Engineer: The target is a VOC family protein from Bacillus.

Target sequence: MEIKRITRKEFESFPKFKNVEEAIKFFKEKYGDHFMEQGLGPFEEFELGKYYHHLLVLDKEGLKRMSEWMIKNNRLTFPEDSYSETKGMNESVQAIFIFENGRVQVSNLAEE

Starting binder: MSEVIKEFLEVLESVDPEVAEVVKEYIKKGKSLNSLIYIAAQAAAEKQGVDEEDKPTIIALYAYALIKLFEKYRRRKRR

Backbone model:
């Protein structure tokens, strides 16, 4: 089950959100169960305020495969010699940063 | 220290004592469990040597895996 990586054009088409709740609702409605409200944080970005991390799952099977490996091996990190194989895992997810004022940032936007 | 945070630290010590040591410093600062999960994932990503452009995504992946490990630990403990 896959969706396309959010592009810069798609990101620029997002409405302005008044607050974090509006942004969360938007992502849940637009991406369904591909959007995972992790709510990790809060963290603070200088001049931008507090924000929380969430996850957009582009490839559910890819994420499942990686997480199951970590659980099976009781490890949080991959062995050094297998890290190159895991670099493709950033293709399975995008990080969604939602600020308390509703501002959104998205990791690794696609160019199209 | 709350019971849930003690349990979280037990999981961290079992999977990565170095990450557990980092998290202990933030427990002293009164950080919430959600913050500690992210801090642990961030420490693991730093330890792994993740490229800066991949870091936000890899931290999110590690946090996801850590949440699943913690959920598994809590289920076994409750029986």
């Amino acid at each position: 089950m896959e969706i396309k990586r959010i592009t810069r054009k798609e990101f620029e088409s997002f409405p302005k959100f008044k607050n974090v709740e509006e942004a969360i609702k938007f992502f849940k409605e637009k991406y369904g169960d591909h959007f995972m409200e992790q709510g990790l944080g809060p963290f603070e970005e200088f001049e931008l305020g507090k924000y929380y991390h969430h996850l957009l799952v582009l490839d559910k099977e890819g994420l499942k495969r990686m997480s199951e490996w970590m659980i099976k091996n009781n490890r949080l990190t991959f062995p050094e010699d297998s890290y190159s194989e895991t670099k493709g895992m950033n293709e399975s997810v995008q990080a969604i940063f939602i600020f308390e004022n509703g501002r959104v940032q998205v990791s690794n936007l696609a160019e199209e | 220290m709350s019971e849930v945070i003690k349990e979280f630290l037990e999981v961290l010590e079992s999977v990565d004592p170095e990450v557990a040591e980092v998290v202990k410093e933030y427990i002293k600062k009164g950080k919430s469990l959600n913050s500690l999960i992210y801090i642990a994932a961030q420490a693991a990503a730093e330890k792994q040597g993740v490229d800066e452009e991949d870091k936000p995504t890899i931290i999110a992946l590690y946090a996801y895996a850590l949440i699943k490990l913690f959920e598994k630990y809590r289920r076994r403990k409750r029986r």

Analyst: Every structure and outcome here is a prediction, with no binding measurements behind it.

Engineer: Does S to T at binder position 35 do anything to binding at all?

Analyst: Not really, it's predicted to be neutral. On the binder's third helix, either side chain hydrogen-bonds to the backbone of target G41, so the extra methyl seems to add little. The starting sequence remains the working design.

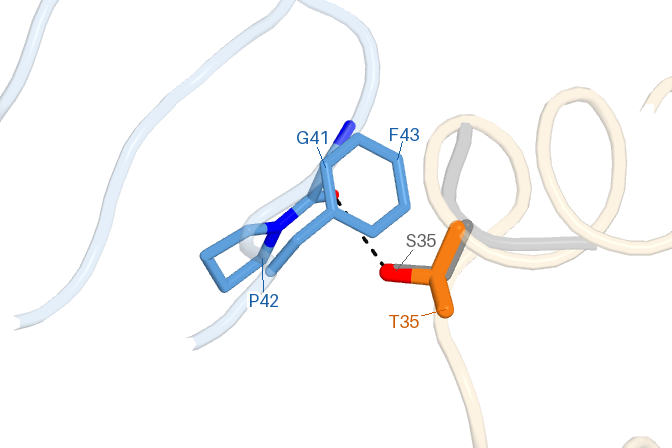
S to T at position 35 near target G41, P42 and F43, with the old side chain gray, the new one orange and target residues blue. These views use one predicted model apiece and draw its polar contacts as dashes; only those that persist from model to model count as bonds in the text.

Engineer: Is the mutant with K to V at position 68 a worse binder?

Analyst: No, they're comparable in the model. This fourth-helix residue rests against target I71 either way, suggesting that valine can stand in for lysine's hydrocarbon stem. K68 stays.

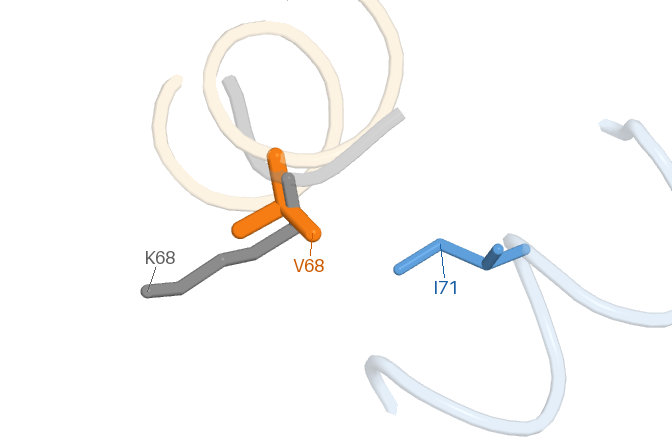
K to V at position 68, beside target I71.

Engineer: True or false: D to Q at position 54 strengthens binding.

Analyst: False; predicted binding is essentially unchanged, so D54 stays. Early in the fourth helix, aspartate hydrogen-bonds to target N90, whereas glutamine only grazes N90 and N108. Binder E53 also loses its backbone bond to target N108. New contacts may compensate: binder V19 meets target L76, and binder Y62 bonds to the backbone of target F78.

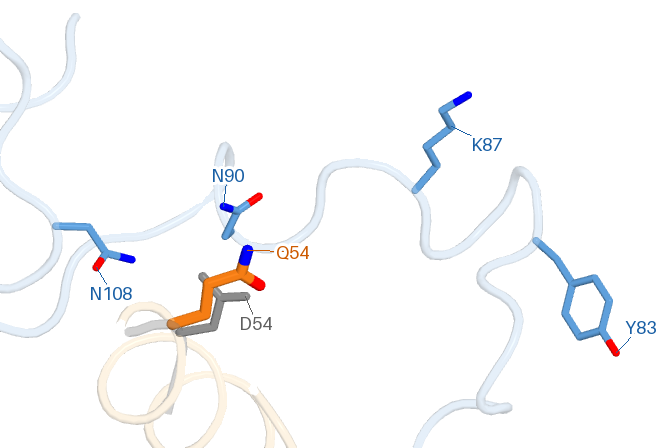
D to Q at position 54, with target Y83, K87, N90 and N108.

Engineer: Would D to E at position 51 tighten or loosen the grip?

Analyst: Neither, the prediction suggests. This loop aspartate forms a salt bridge with target K87, while the longer glutamate finds no lasting partner. The bridge apparently contributes little, but the mutation gains nothing and is left out.

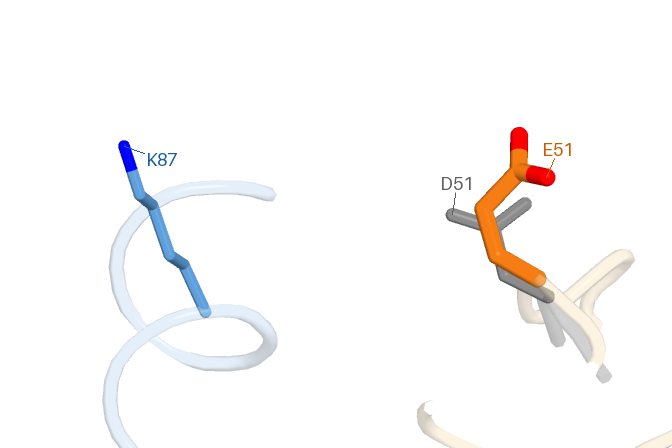
D to E at position 51, near target K87.

Engineer: Does P to S at position 56 affect binding?

Analyst: Not appreciably, as modelled. Both residues sit against target F97 from the fourth helix, and the mutant adds a contact between binder N34 and target L40. Proline's ring seems dispensable, though the working design retains it.

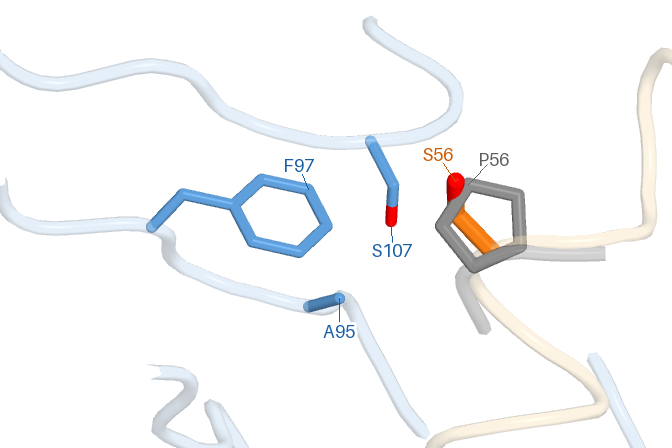
P to S at position 56, with target A95, F97 and S107.

Engineer: Does Y to N at position 62 make a worse binder?

Analyst: No, the two are predicted to be comparable. The fourth-helix tyrosine lies against target M70, L76, T77 and F78, which the small, polar asparagine hardly reaches. Binder L61 picks up target N90 and V93 as binder T57 loses V93, but the contacts don't really explain this tolerance. Y62 stays.

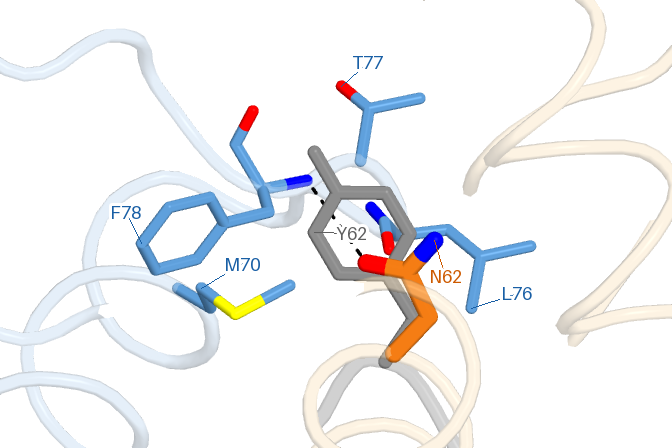
Y to N at position 62, with target M70, L76, T77 and F78.

Engineer: True or false: A to R at position 40, together with K to N at position 68, strengthens binding.

Analyst: False; predicted binding gets weaker, and the pair is dropped. Originally, A40 on the third helix just brushes target L76, and binder K68 leans on target I71. The mutant has no reliably modelled placement, so its contacts are unknown. A long, charged arginine might crowd L76, or asparagine might suit I71 poorly; neither mutation can be singled out.

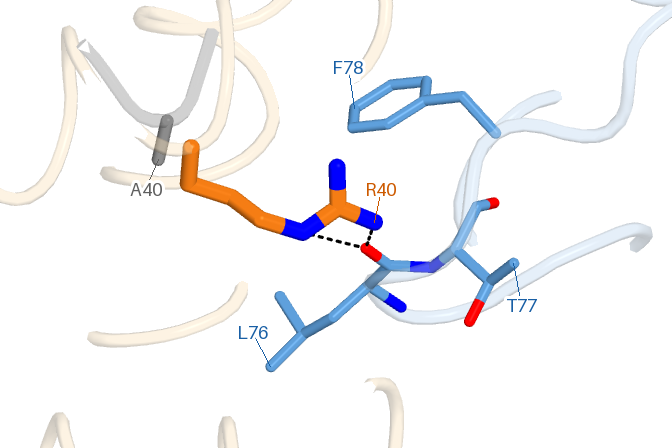
A to R at position 40, with target L76, T77 and F78.

Engineer: Would K to I at position 68 tighten or loosen the hold?

Analyst: Likely neither. Isoleucine keeps lysine's modelled contact with target I71. As with valine, a branched hydrophobic side chain seems to offer no advantage here, so K68 remains.

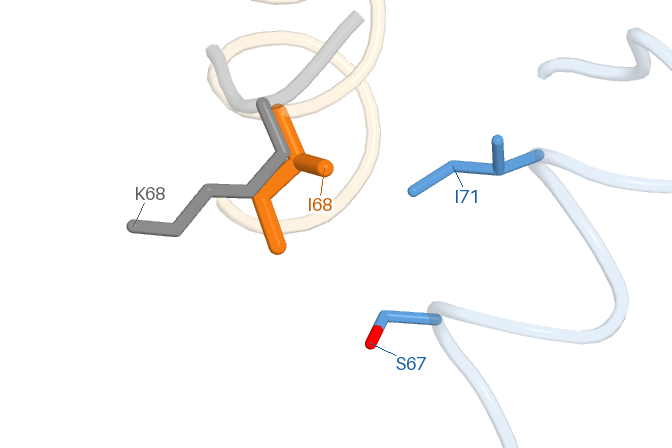
K to I at position 68, with target S67 and I71.

Engineer: Does A to M at position 60 do anything to binding?

Analyst: Not really, it's computed to be neutral. From the fourth helix, alanine scarcely reaches target Q38 and L55. Methionine extends across both, plus L40, H53 and H54, while binder P56 loses target F97. There is apparently room for it, but more contact brings no clear benefit, and A60 stays.

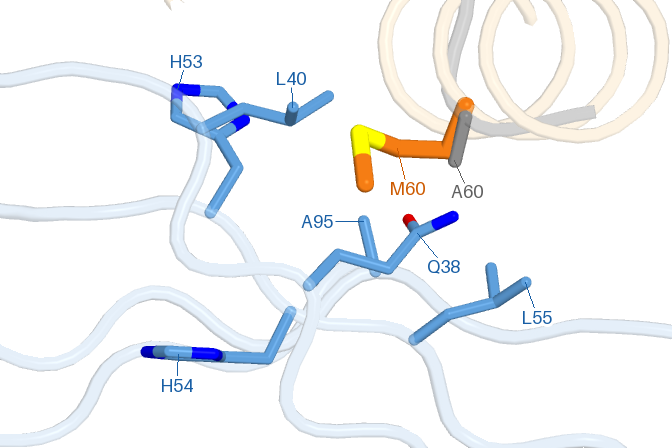
A to M at position 60, with target Q38, L40, H53, H54, L55 and A95.

Engineer: Is the mutant with V to A at position 15 worse at binding?

Analyst: No, it's predicted to be better. On the first helix, valine meets target N74, whereas alanine meets both N74 and L76. Binder S14 gains a hydrogen bond to N74, and binder D16 and V19 settle against L76. The smaller side chain probably lets this whole stretch approach the target loop. A15 enters the working design.

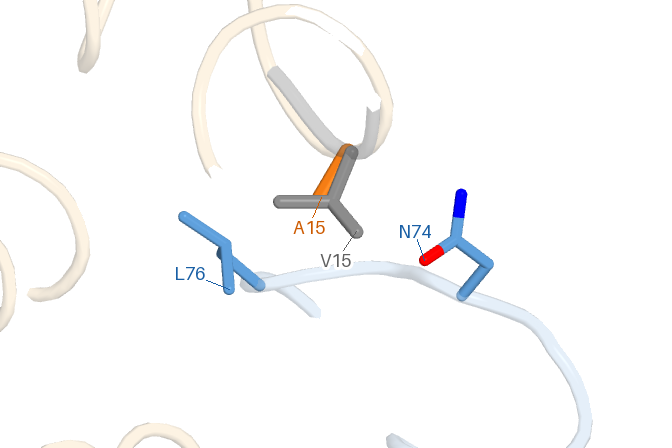
V to A at position 15, beside target N74 and L76.

Engineer: True or false: L to F at position 61 strengthens binding.

Analyst: True, predicted binding improves, and F61 is carried forward. In the fourth helix, leucine touches target M66 and M89. Phenylalanine keeps those and adds L63, M70 and F78, so its broad ring probably fills this hydrophobic hollow better. Among other shifts, binder N34 and Y62 gain hydrogen bonds to the target backbone at G39 and L76 respectively, while binder D54 loses its bond to target N90.

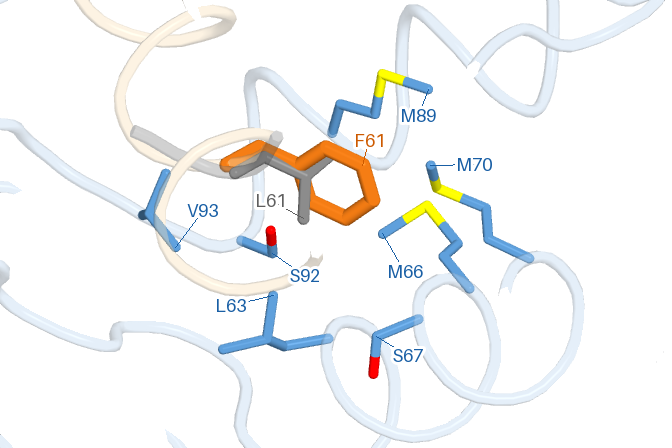
L to F at position 61, with target L63, M66, S67, M70, M89, S92 and V93.

Engineer: Would I to L at position 58 tighten or loosen the grip?

Analyst: Loosen it, according to the model. Isoleucine on the fourth helix sits against target M89 and N90. Leucine keeps only M89, and binder Y62 loses its own contact with that methionine. The side chains are the same size, so the position of the branch likely matters. I58 stays.

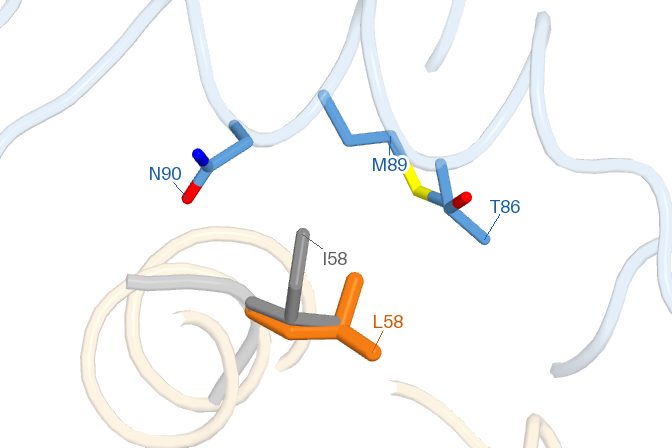
I to L at position 58, with target T86, M89 and N90.

Engineer: Does N to D at position 34 change binding at all?

Analyst: Yes, it's predicted to strengthen it. Both third-helix residues touch target L40, but the hydrogen bond moves from the backbone of target G39 to that of G41. A carboxylate is a good acceptor for a backbone NH, which may help. Still, binder S35 loses its bond to G41, and binder I37 and Y38 lose L40, so the contacts explain the gain only partly. D34 joins the working design.

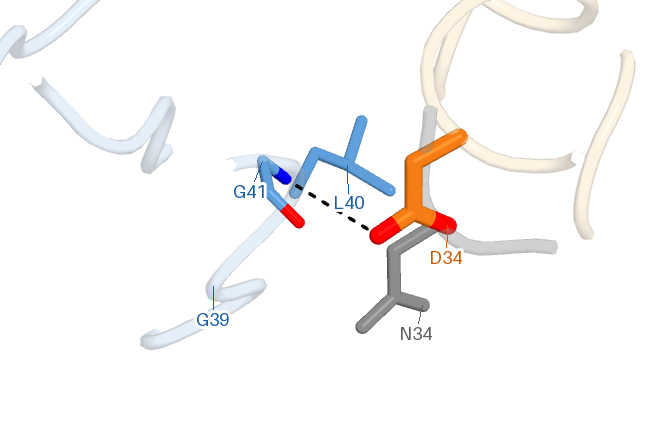
N to D at position 34, with target G39, L40 and G41.

Engineer: Is binding worse with I to V at position 27?

Analyst: No, it's comparable in the prediction. Neither side chain keeps in touch with the target from this spot on the second helix, which probably explains the indifference. I27 remains.

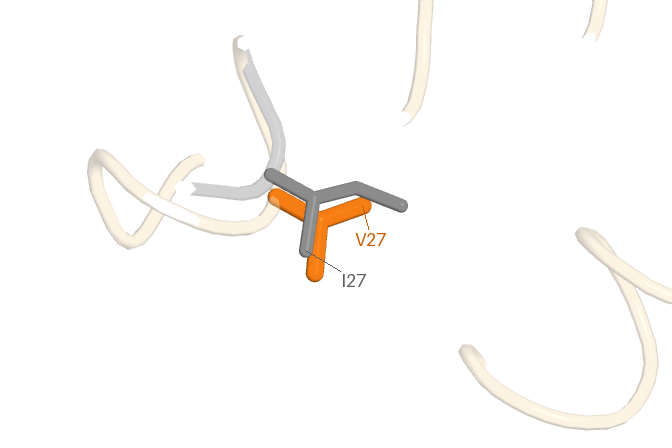
I to V at position 27, with no target residue close enough to show.

Engineer: True or false: I to V at position 58, combined with F to L at position 61, strengthens binding.

Analyst: False; modelled binding gets weaker. Valine holds target M89 but gives up N90, and leucine holds target M66 and M89 but gives up L63 and M70. Binder Y62 loses its bond to the backbone of target L76, though it and binder Q48 gain contact with target F78. The result fits the earlier preferences at both positions, but each mutation's share is unknown. I58 and F61 stay.

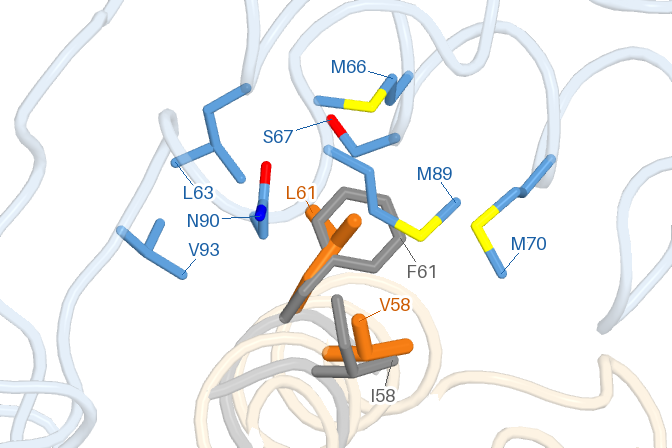
I to V at position 58 and F to L at position 61, with target L63, M66, S67, M70, M89, N90 and V93.

Engineer: Would A to V at position 65 tighten or loosen the hold?

Analyst: Neither, in the model. This fourth-helix residue keeps target M70 and adds S67, while binder K68 and K72 engage target I71. However, binder A15 and V19 slip off target L76, so the gains and losses may cancel. A65 is retained.

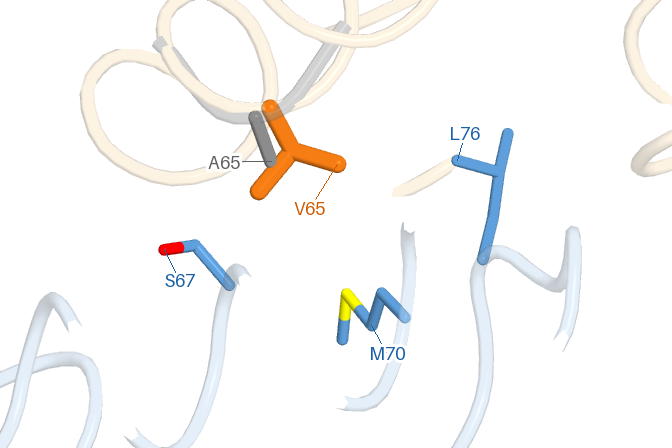
A to V at position 65, with target S67, M70 and L76.

Engineer: Does E to Q at position 53 do anything to binding?

Analyst: Not really, it's expected to be neutral. Both residues only skim target N108 from the start of the fourth helix, so the charge seems to matter little. E53 stays.

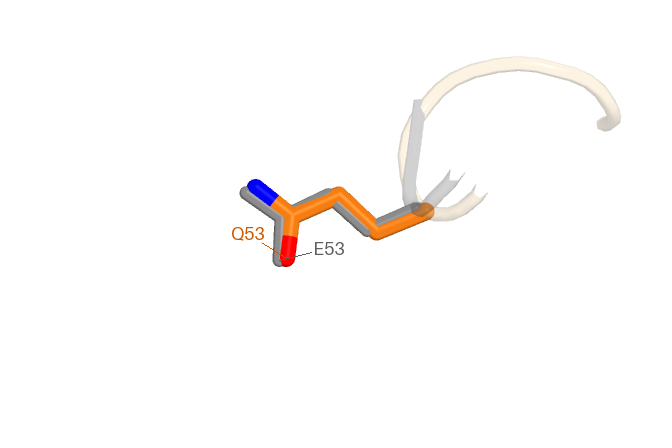
E to Q at position 53, with no target residue close enough to show.

Engineer: Is the mutant with K to F at position 68 a worse binder?

Analyst: Yes, it's predicted to be worse. Lysine now only brushes target I71, while phenylalanine presses against target S67, E68 and I71. Binder Q48 gains target M89, but binder A15 loses target N74 and binder Y64 loses target S67. Since valine and isoleucine are tolerated in the starting design, the ring's bulk may be nudging the binder out of place. K68 stays.

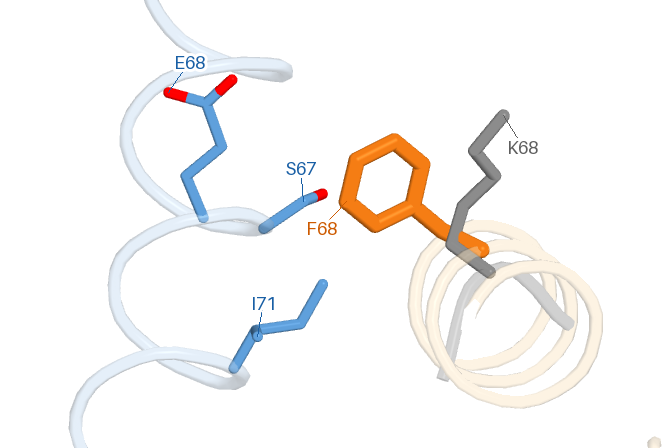
K to F at position 68, with target S67, E68 and I71.

Engineer: True or false: Y to K at position 38, along with L to M at position 69, strengthens binding.

Analyst: True, predicted binding improves, and both are kept. On the third helix, tyrosine touches target F43; lysine lies along F43 and H53 and hydrogen-bonds to target Y51. On the fourth, leucine touches target I71, and methionine reaches L76 too. Binder I37 regains target L40 as binder I67 loses it. Both flexible side chains plausibly benefit from their reach, but neither can be credited alone.

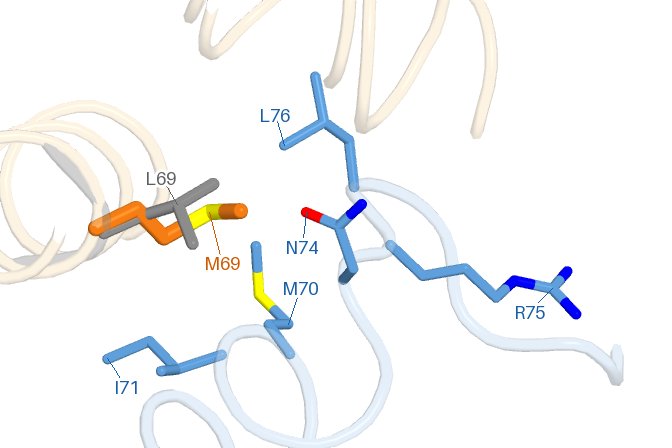
L to M at position 69, with target M70, I71, N74, R75 and L76.

Engineer: Which design comes out best overall?

Analyst: That last mutant, carrying A15, D34, K38, F61 and M69. It is predicted to bind far better than the start, with a confidently modelled interface.

Final binder: MSEVIKEFLEVLESADPEVAEVVKEYIKKGKSLDSLIKIAAQAAAEKQGVDEEDKPTIIAFYAYALIKMFEKYRRRKRR

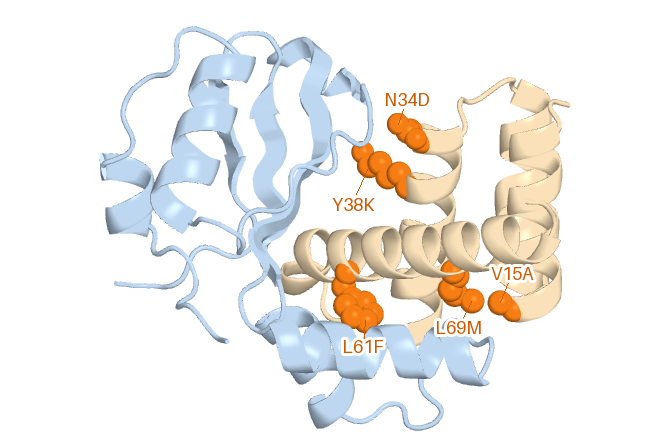
The final complex, with the target pale blue, the binder pale orange and side chains that differ from the start as orange spheres.

Engineer: So what does this target want from a binder?

Analyst: The predictions favor a closely fitted hydrophobic face on the binder's fourth helix. Position 61 prefers an aromatic ring among target L63, M66, M70, F78 and M89, and position 58 prefers isoleucine against target M89 and N90. Binder T57 hydrogen-bonds to target S107 and N108, and binder Y64 covers target M36, L55, L63 and S67, though neither is varied here. Binder Y62 also makes broad contact, yet asparagine is tolerated there in the starting design.

Around that core, they favor a small residue at binder position 15 beside target N74 and L76, and aspartate at position 34 bonding to the backbone of target G41. Lysine at position 38 and methionine at position 69 are favored as a pair.

They disfavor leucine at position 58, valine at 58 combined with leucine at 61, phenylalanine at 68, and arginine at 40 combined with asparagine at 68. Extra bulk at 60 or 65 brings no clear predicted gain, so a new contact is best judged alongside what it displaces.